Antibody substitutions against a DUF3489 protein

A helical glutamate sat in the middle of this site, among hydrophobic side chains and with an arginine toward either edge. The target was a DUF3489 domain-containing protein from Alphaproteobacteria, possibly just one domain of it, and the binder was an antibody Fv.

Target sequence: MARAQNVKTKTLSSETRKISTAATAATRETNKAATIVALLKSKRGATIPELMEATGWQSHSVRGFLAGALRTRHGLEPVSDKRDGELRRYRAR

Starting antibody: VH: QVQLVESGGGVVQPGRSLRLSCAASGFPFDYHGMHWVRQAPGKGLEWVALIRAFGAKAYYADSVKGRFTISRDNSKNTVYLQVNTLRAEDTALYYCARHLLTESTPDTLYLDYWGQGTLVTVSS VL: QSVLTQPPSVSAAPGQMVTISCSGSSSNIGSNGVSWYQHLPGTAPKLLIYDNNKRPSGIPDRFSGSKSGTSVTLGITGLQTGDEADYYCGTWDNSLNAGVFGGGTKLTVL

All structures and binding outcomes here are predictions from modelling, not measurements. Heavy-chain residues carry the prefix H:, light-chain residues would carry L:, and target residues have no prefix. Numbering runs sequentially along each chain.

The glutamate, E53, shared a helix with P49, E50, M52 and A54, while R44 lay in a loop and R63 in another helix. The starting antibody met this surface with its three heavy-chain CDR loops.

1. The first candidate was H:T105→S, in CDR-H3, where the threonine only grazed Q58. The predicted affinity conferred by this substitution exceeded that of the starting design, and it was kept. The serine brushed both M52 and Q58. Losing a methyl group may have let the loop settle more comfortably, but such faint contacts did not really explain the gain.

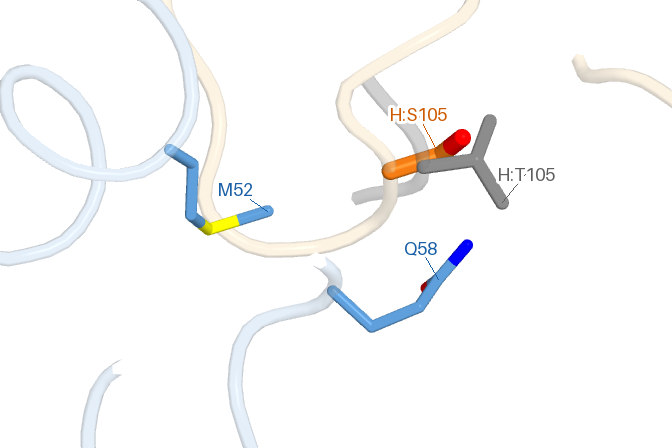
H:T105→S beside target M52 and Q58, with the old side chain in gray, the new one in orange and target residues in blue. Here and below, any dashes link polar atoms that lie close in one sampled model; only those that persist from model to model count as bonds in the text.

2. In CDR-H1, H:Y31→W replaced a tyrosine that lay against L39, R44 and E50 and hydrogen-bonded to the backbone of G45. This yielded a much looser predicted binder than the best design so far, and the tyrosine stayed. Tryptophan kept the same three neighbours and reached A46, but the G45 bond disappeared and the antibody changed position. The larger ring probably could not fit without disturbing the rest of the interface.

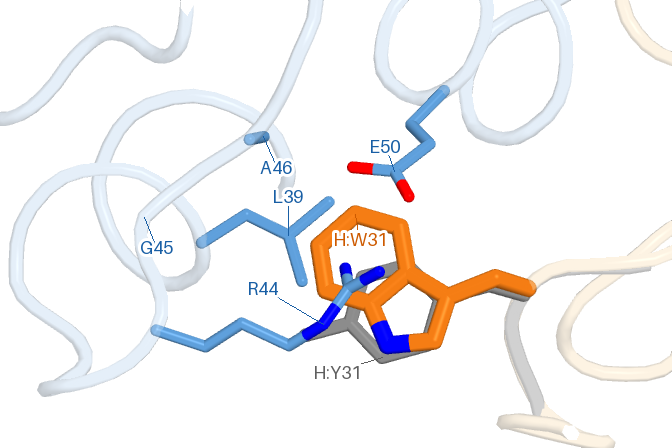
H:Y31→W with target L39, R44, G45, A46 and E50, the old binder laid onto the new pose.

3. Next came H:P28→D + H:A53→S. The CDR-H1 proline rested against R44, while the CDR-H2 alanine touched E53 and hydrogen-bonded to it through its own backbone. With both substitutions, predicted affinity increased, and the pair was carried forward. H:D28 formed a salt bridge with R44, and H:S53 kept the alanine's contacts while adding a hydrogen bond to the backbone of A54. Elsewhere, H:P106 reached W57 and H:Y31 lost its bond to G45. Either new polar interaction could have helped, and their shares could not be separated.

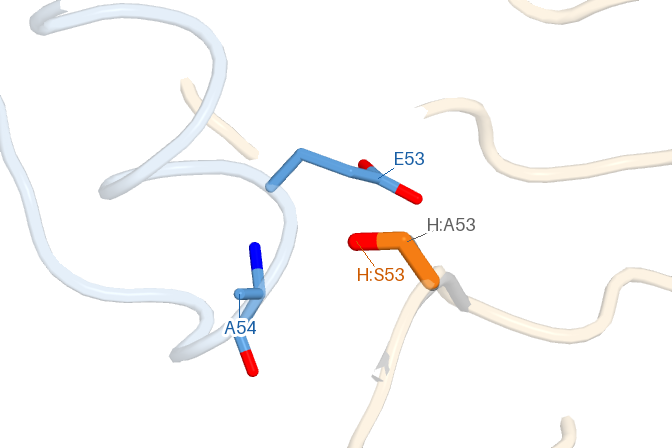
H:A53→S with target E53 and A54, the old binder laid onto the new pose.

4. H:I51→F + H:G55→L changed two CDR-H2 residues that had no lasting contact with the target. The computed affinity trailed that of the best design so far by a wide margin, and both were dropped. H:F51 still made no steady contact, whereas H:L55 leaned on A54 and T55. The antibody moved, losing the hydrogen bonds from H:G33 to E53 and from H:S53 to A54. Added bulk at either position may have reshaped or displaced the loop.

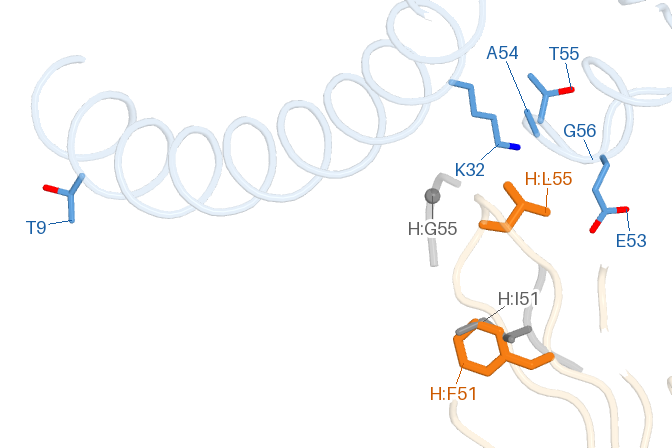
H:I51→F + H:G55→L with target residues including E53, A54, T55 and G56.

5. In H:G33→A + H:F54→P, the CDR-H1 glycine had hydrogen-bonded to E53 through its backbone, and the CDR-H2 phenylalanine had covered L39. Applied together, these gave a looser binder in the model and were discarded. The alanine merely skimmed E53, and the proline skimmed A54. In the altered pose H:Y31 regained its G45 bond, but H:S53 lost its bond to A54 and H:P106 left W57 and Q58. Giving up either the backbone bond or the aromatic cover could account for the decline.

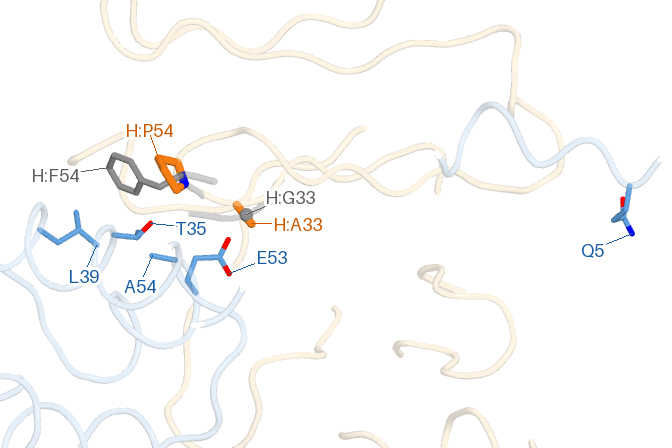
H:G33→A + H:F54→P with target residues including L39, E53 and A54.

6. H:D28→Q + H:R52→N put neutral amides in place of an aspartate paired with R44 and a CDR-H2 arginine paired with E53. Affinity was expected to fall sharply, and the candidate was set aside. The model could not place this antibody reliably, so no new contacts could be read. Removing both charge pairs was the likely cause, although their separate importance remained open.

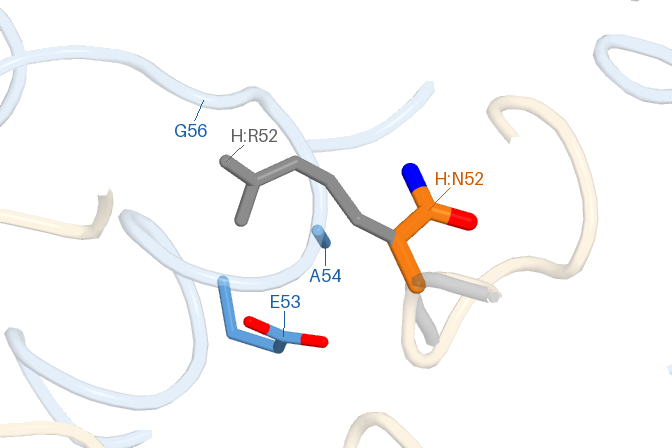
H:R52→N with target E53, A54 and G56, the variant laid onto the earlier design's pose.

7. H:S53→V replaced the serine that touched E53 and hydrogen-bonded to both E53 and A54. Its predicted affinity fell far short of the best design so far, so serine was retained. Valine preserved the E53 contacts but not the A54 bond. As the antibody shifted, H:F54 left L39 for K32 and T55, and H:P106 came away from G56 and W57. A branched side chain without a hydroxyl apparently suited this close approach to the helix poorly.

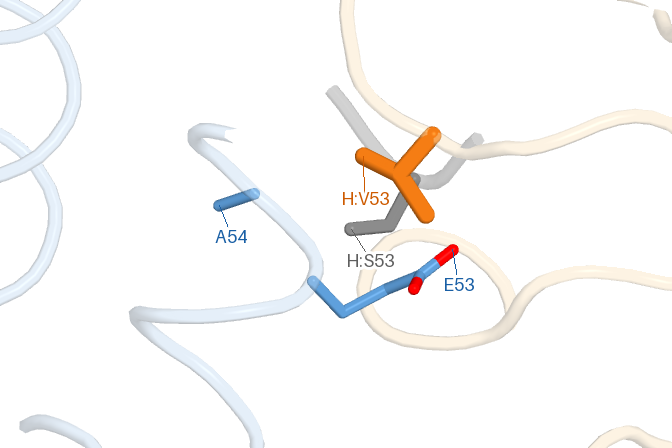
H:S53→V with target E53 and A54.

8. Near the base of CDR-H3, H:H99→K replaced a histidine that only just reached E53. This yielded a tighter predicted binder, which became the best design so far. Lysine lay along E53 and formed a salt bridge with it, and the pose adjusted so that H:P106 also met M52. Being longer than histidine and more dependably positive, lysine was probably a better partner for the carboxylate, even with H:R52 already there.

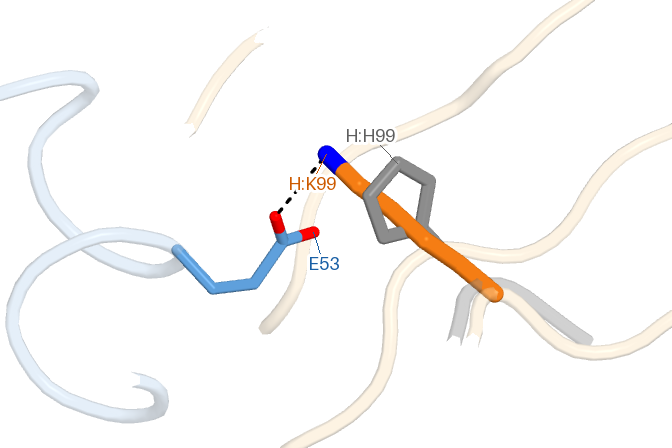
H:H99→K with target E53.

9. H:K99→N then exchanged that lysine, with its salt bridge to E53, for a short neutral amide. Predicted affinity decreased, and the lysine remained. Asparagine made no persistent contact with the target, and H:R52 lost its close packing against E53. Together with the histidine comparison, this suggested that the position benefited from both reach and positive charge.

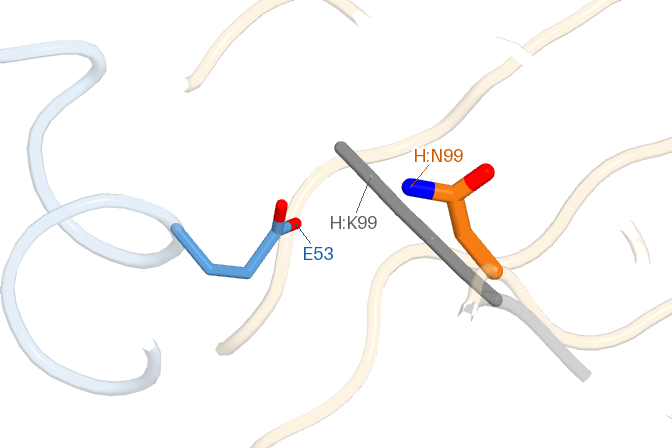
H:K99→N with target E53.

10. H:G33→R + H:R52→L altered two partners of E53, the glycine with its backbone bond and the arginine with its salt bridge. The modelled affinity lagged far behind that of the best design so far, and neither was kept. H:R33 did form a salt bridge with E53, while H:L52 lost touch with the target. However, the antibody was repositioned: H:Y31 left R44, H:S53 traded its original hydrogen bonds for a different one to E53, and H:D28 came near the like-charged E50. An arginine supplied from another position evidently could not stand in for the original arrangement.

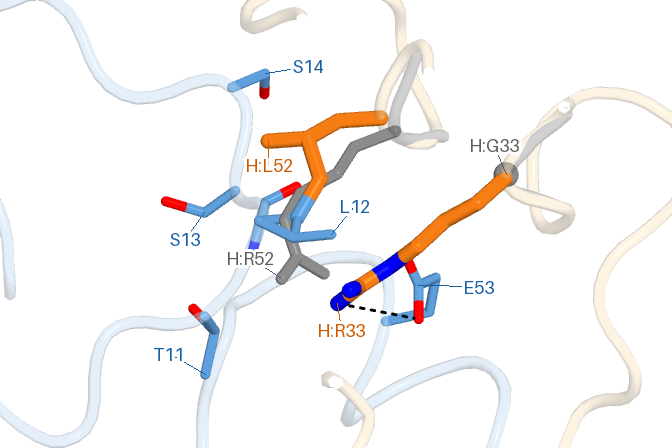
H:G33→R + H:R52→L with target E53 and T11 through S14, the old binder laid onto the new pose.

11. H:K57→E reversed the charge of a CDR-H2 lysine that made no regular target contact. The result was a binder predicted to be about equivalent to the best design so far, and it was not adopted. The glutamate did gain a salt bridge with K32. At the edge of an interface, such a pair may barely repay the cost of shedding water and ordering two flexible side chains.

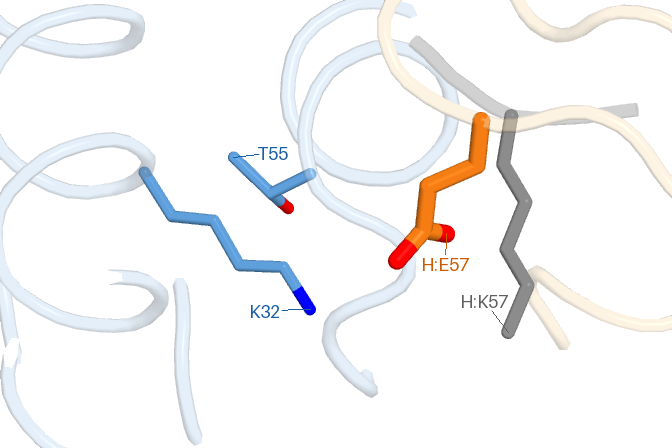
H:K57→E with target K32 and T55.

12. H:S53→M + H:E103→K changed the serine bonded to E53 and A54, along with a CDR-H3 glutamate that lay against I48, M52 and S59, hydrogen-bonded to S59 and paired with R63. With these substitutions, expected affinity dropped, and both were rejected. Methionine spread across L39, E50, E53 and A54 without the serine's hydrogen bonds. Lysine touched P49 and put a positive charge near R63. The antibody shifted, taking H:F54 from L39 to I19 and S20. Charge repulsion and lost hydrogen bonds were both plausible causes.

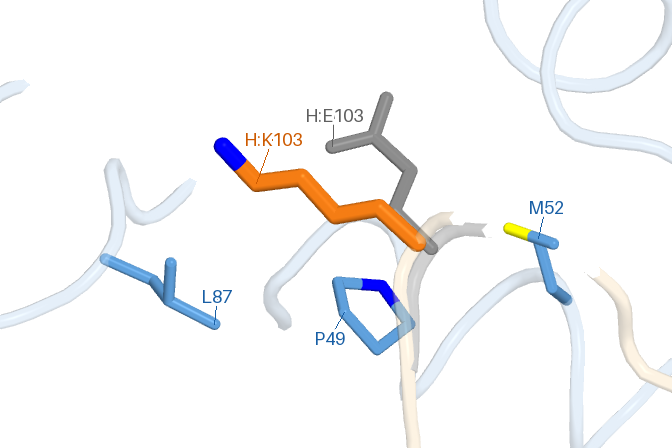
H:E103→K with target P49, M52 and L87, the old binder laid onto the new pose.

13. H:R52→L, now alone, replaced the arginine that lay against E53 and formed a salt bridge with it. The predicted affinity was far below that of the best design so far, so arginine stayed. Leucine hardly reached E53, and H:E103 gained P49 but lost its packing with M52 and S59. This isolated H:R52 as important, most likely for its charge and reach, since H:K99 was still present and did not compensate.

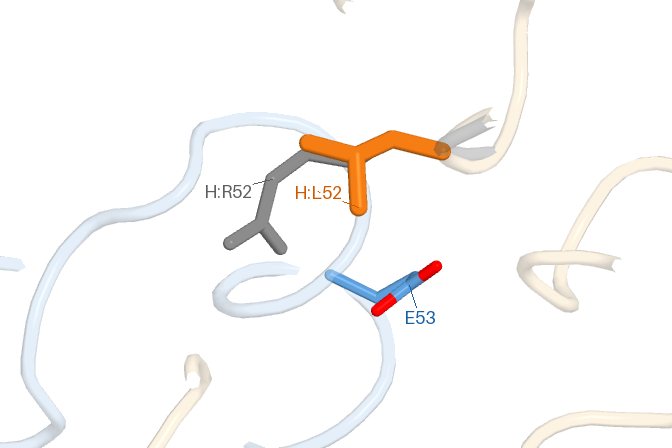
H:R52→L with target E53, the old binder laid onto the new pose.

14. H:R52→G + H:P106→F removed the same E53 partner and enlarged a CDR-H3 proline nestled against M52, G56, W57 and Q58. The pair produced a far looser computed binder and was not kept. Glycine made no steady contact, phenylalanine touched only E53 and G56, and the backbone bond from H:S53 to E53 gave way to a different one. Losing the arginine could have been enough to explain the drop, so the effect of phenylalanine remained uncertain.

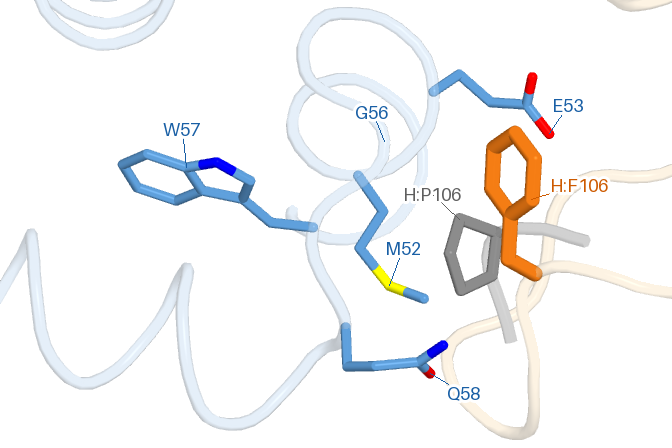
H:P106→F with target M52, E53, G56, W57 and Q58.

15. H:S53→D placed a carboxylate where serine had hydrogen-bonded to E53 and the backbone of A54. Affinity was predicted to decrease steeply, and serine again stayed. No trustworthy binding arrangement emerged. The earlier structure suggested a reason: aspartate would bring a negative charge right beside E53, with E50 also nearby.

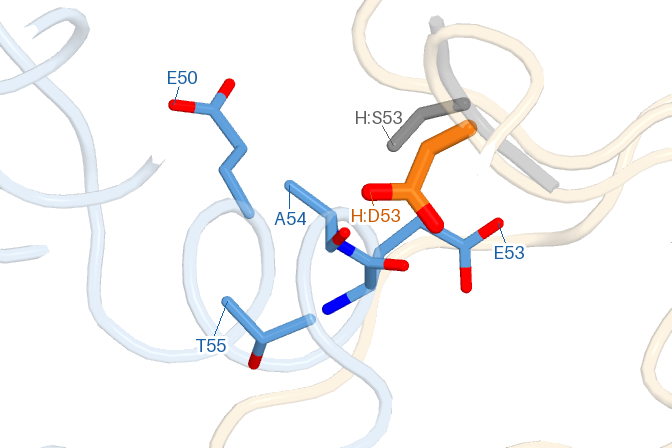
H:S53→D with target E50, E53, A54 and T55, the variant laid onto the earlier design's pose.

16. H:Y31→F removed the hydroxyl from the ring lying against L39, R44 and E50. The predicted affinity roughly equalled that of the best design so far, which was left unchanged. Phenylalanine kept all three neighbours, although H:D28 lost some close contact with R44. The hydroxyl therefore seemed dispensable here, and the earlier tryptophan result pointed to ring size as the tighter constraint.

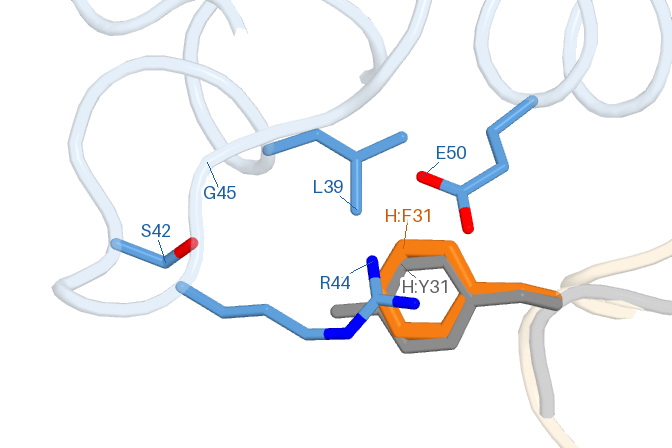
H:Y31→F with target L39, S42, R44, G45 and E50.

The best design overall was the eighth candidate, carrying H:P28→D + H:A53→S + H:H99→K + H:T105→S. Its interface was modelled with confidence, and its predicted binding was far stronger than that of the starting antibody.

Final antibody: VH: QVQLVESGGGVVQPGRSLRLSCAASGFDFDYHGMHWVRQAPGKGLEWVALIRSFGAKAYYADSVKGRFTISRDNSKNTVYLQVNTLRAEDTALYYCARKLLTESSPDTLYLDYWGQGTLVTVSS VL: QSVLTQPPSVSAAPGQMVTISCSGSSSNIGSNGVSWYQHLPGTAPKLLIYDNNKRPSGIPDRFSGSKSGTSVTLGITGLQTGDEADYYCGTWDNSLNAGVFGGGTKLTVL

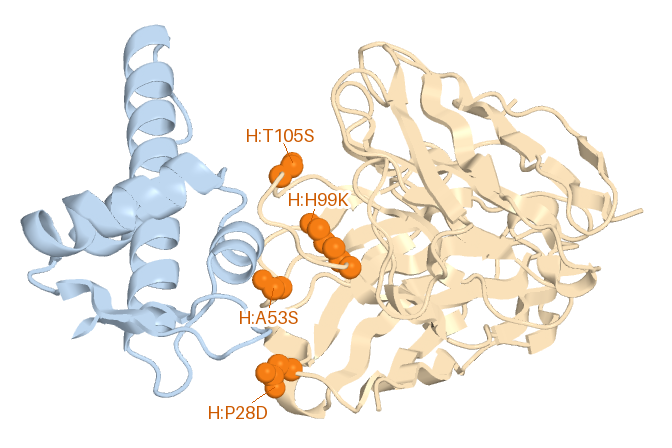
The whole final complex, with the target in pale blue, the binder in pale orange and the side chains that differ from the start as orange spheres.

Above all, the predictions favored surrounding E53 with long, positive side chains, arginine at H:52 and lysine at H:99, alongside backbone hydrogen bonds from H:G33 and H:S53. Serine suited H:53, where it also bonded to A54. The favored design answered the outer arginines with acids, H:D28 for R44 and H:E103 for R63, although neither was tested alone. A tyrosine or phenylalanine at H:31 covered L39, R44 and E50, and serine was preferred to threonine at H:105. The remaining packing came from H:F54 on L39, H:L101 on P49, E50 and E53, and H:P106 on M52 and the G56 to Q58 loop, with their individual contributions unresolved.

The predictions argued against removing H:R52, putting valine or aspartate at H:53, or enlarging H:31 to tryptophan. Less directly, because these came in pairs, they disfavored a positive charge facing R63 and added bulk at H:33, H:51 or H:55. New contacts offered little predicted benefit when they lay at the rim or came at the expense of the network around E53.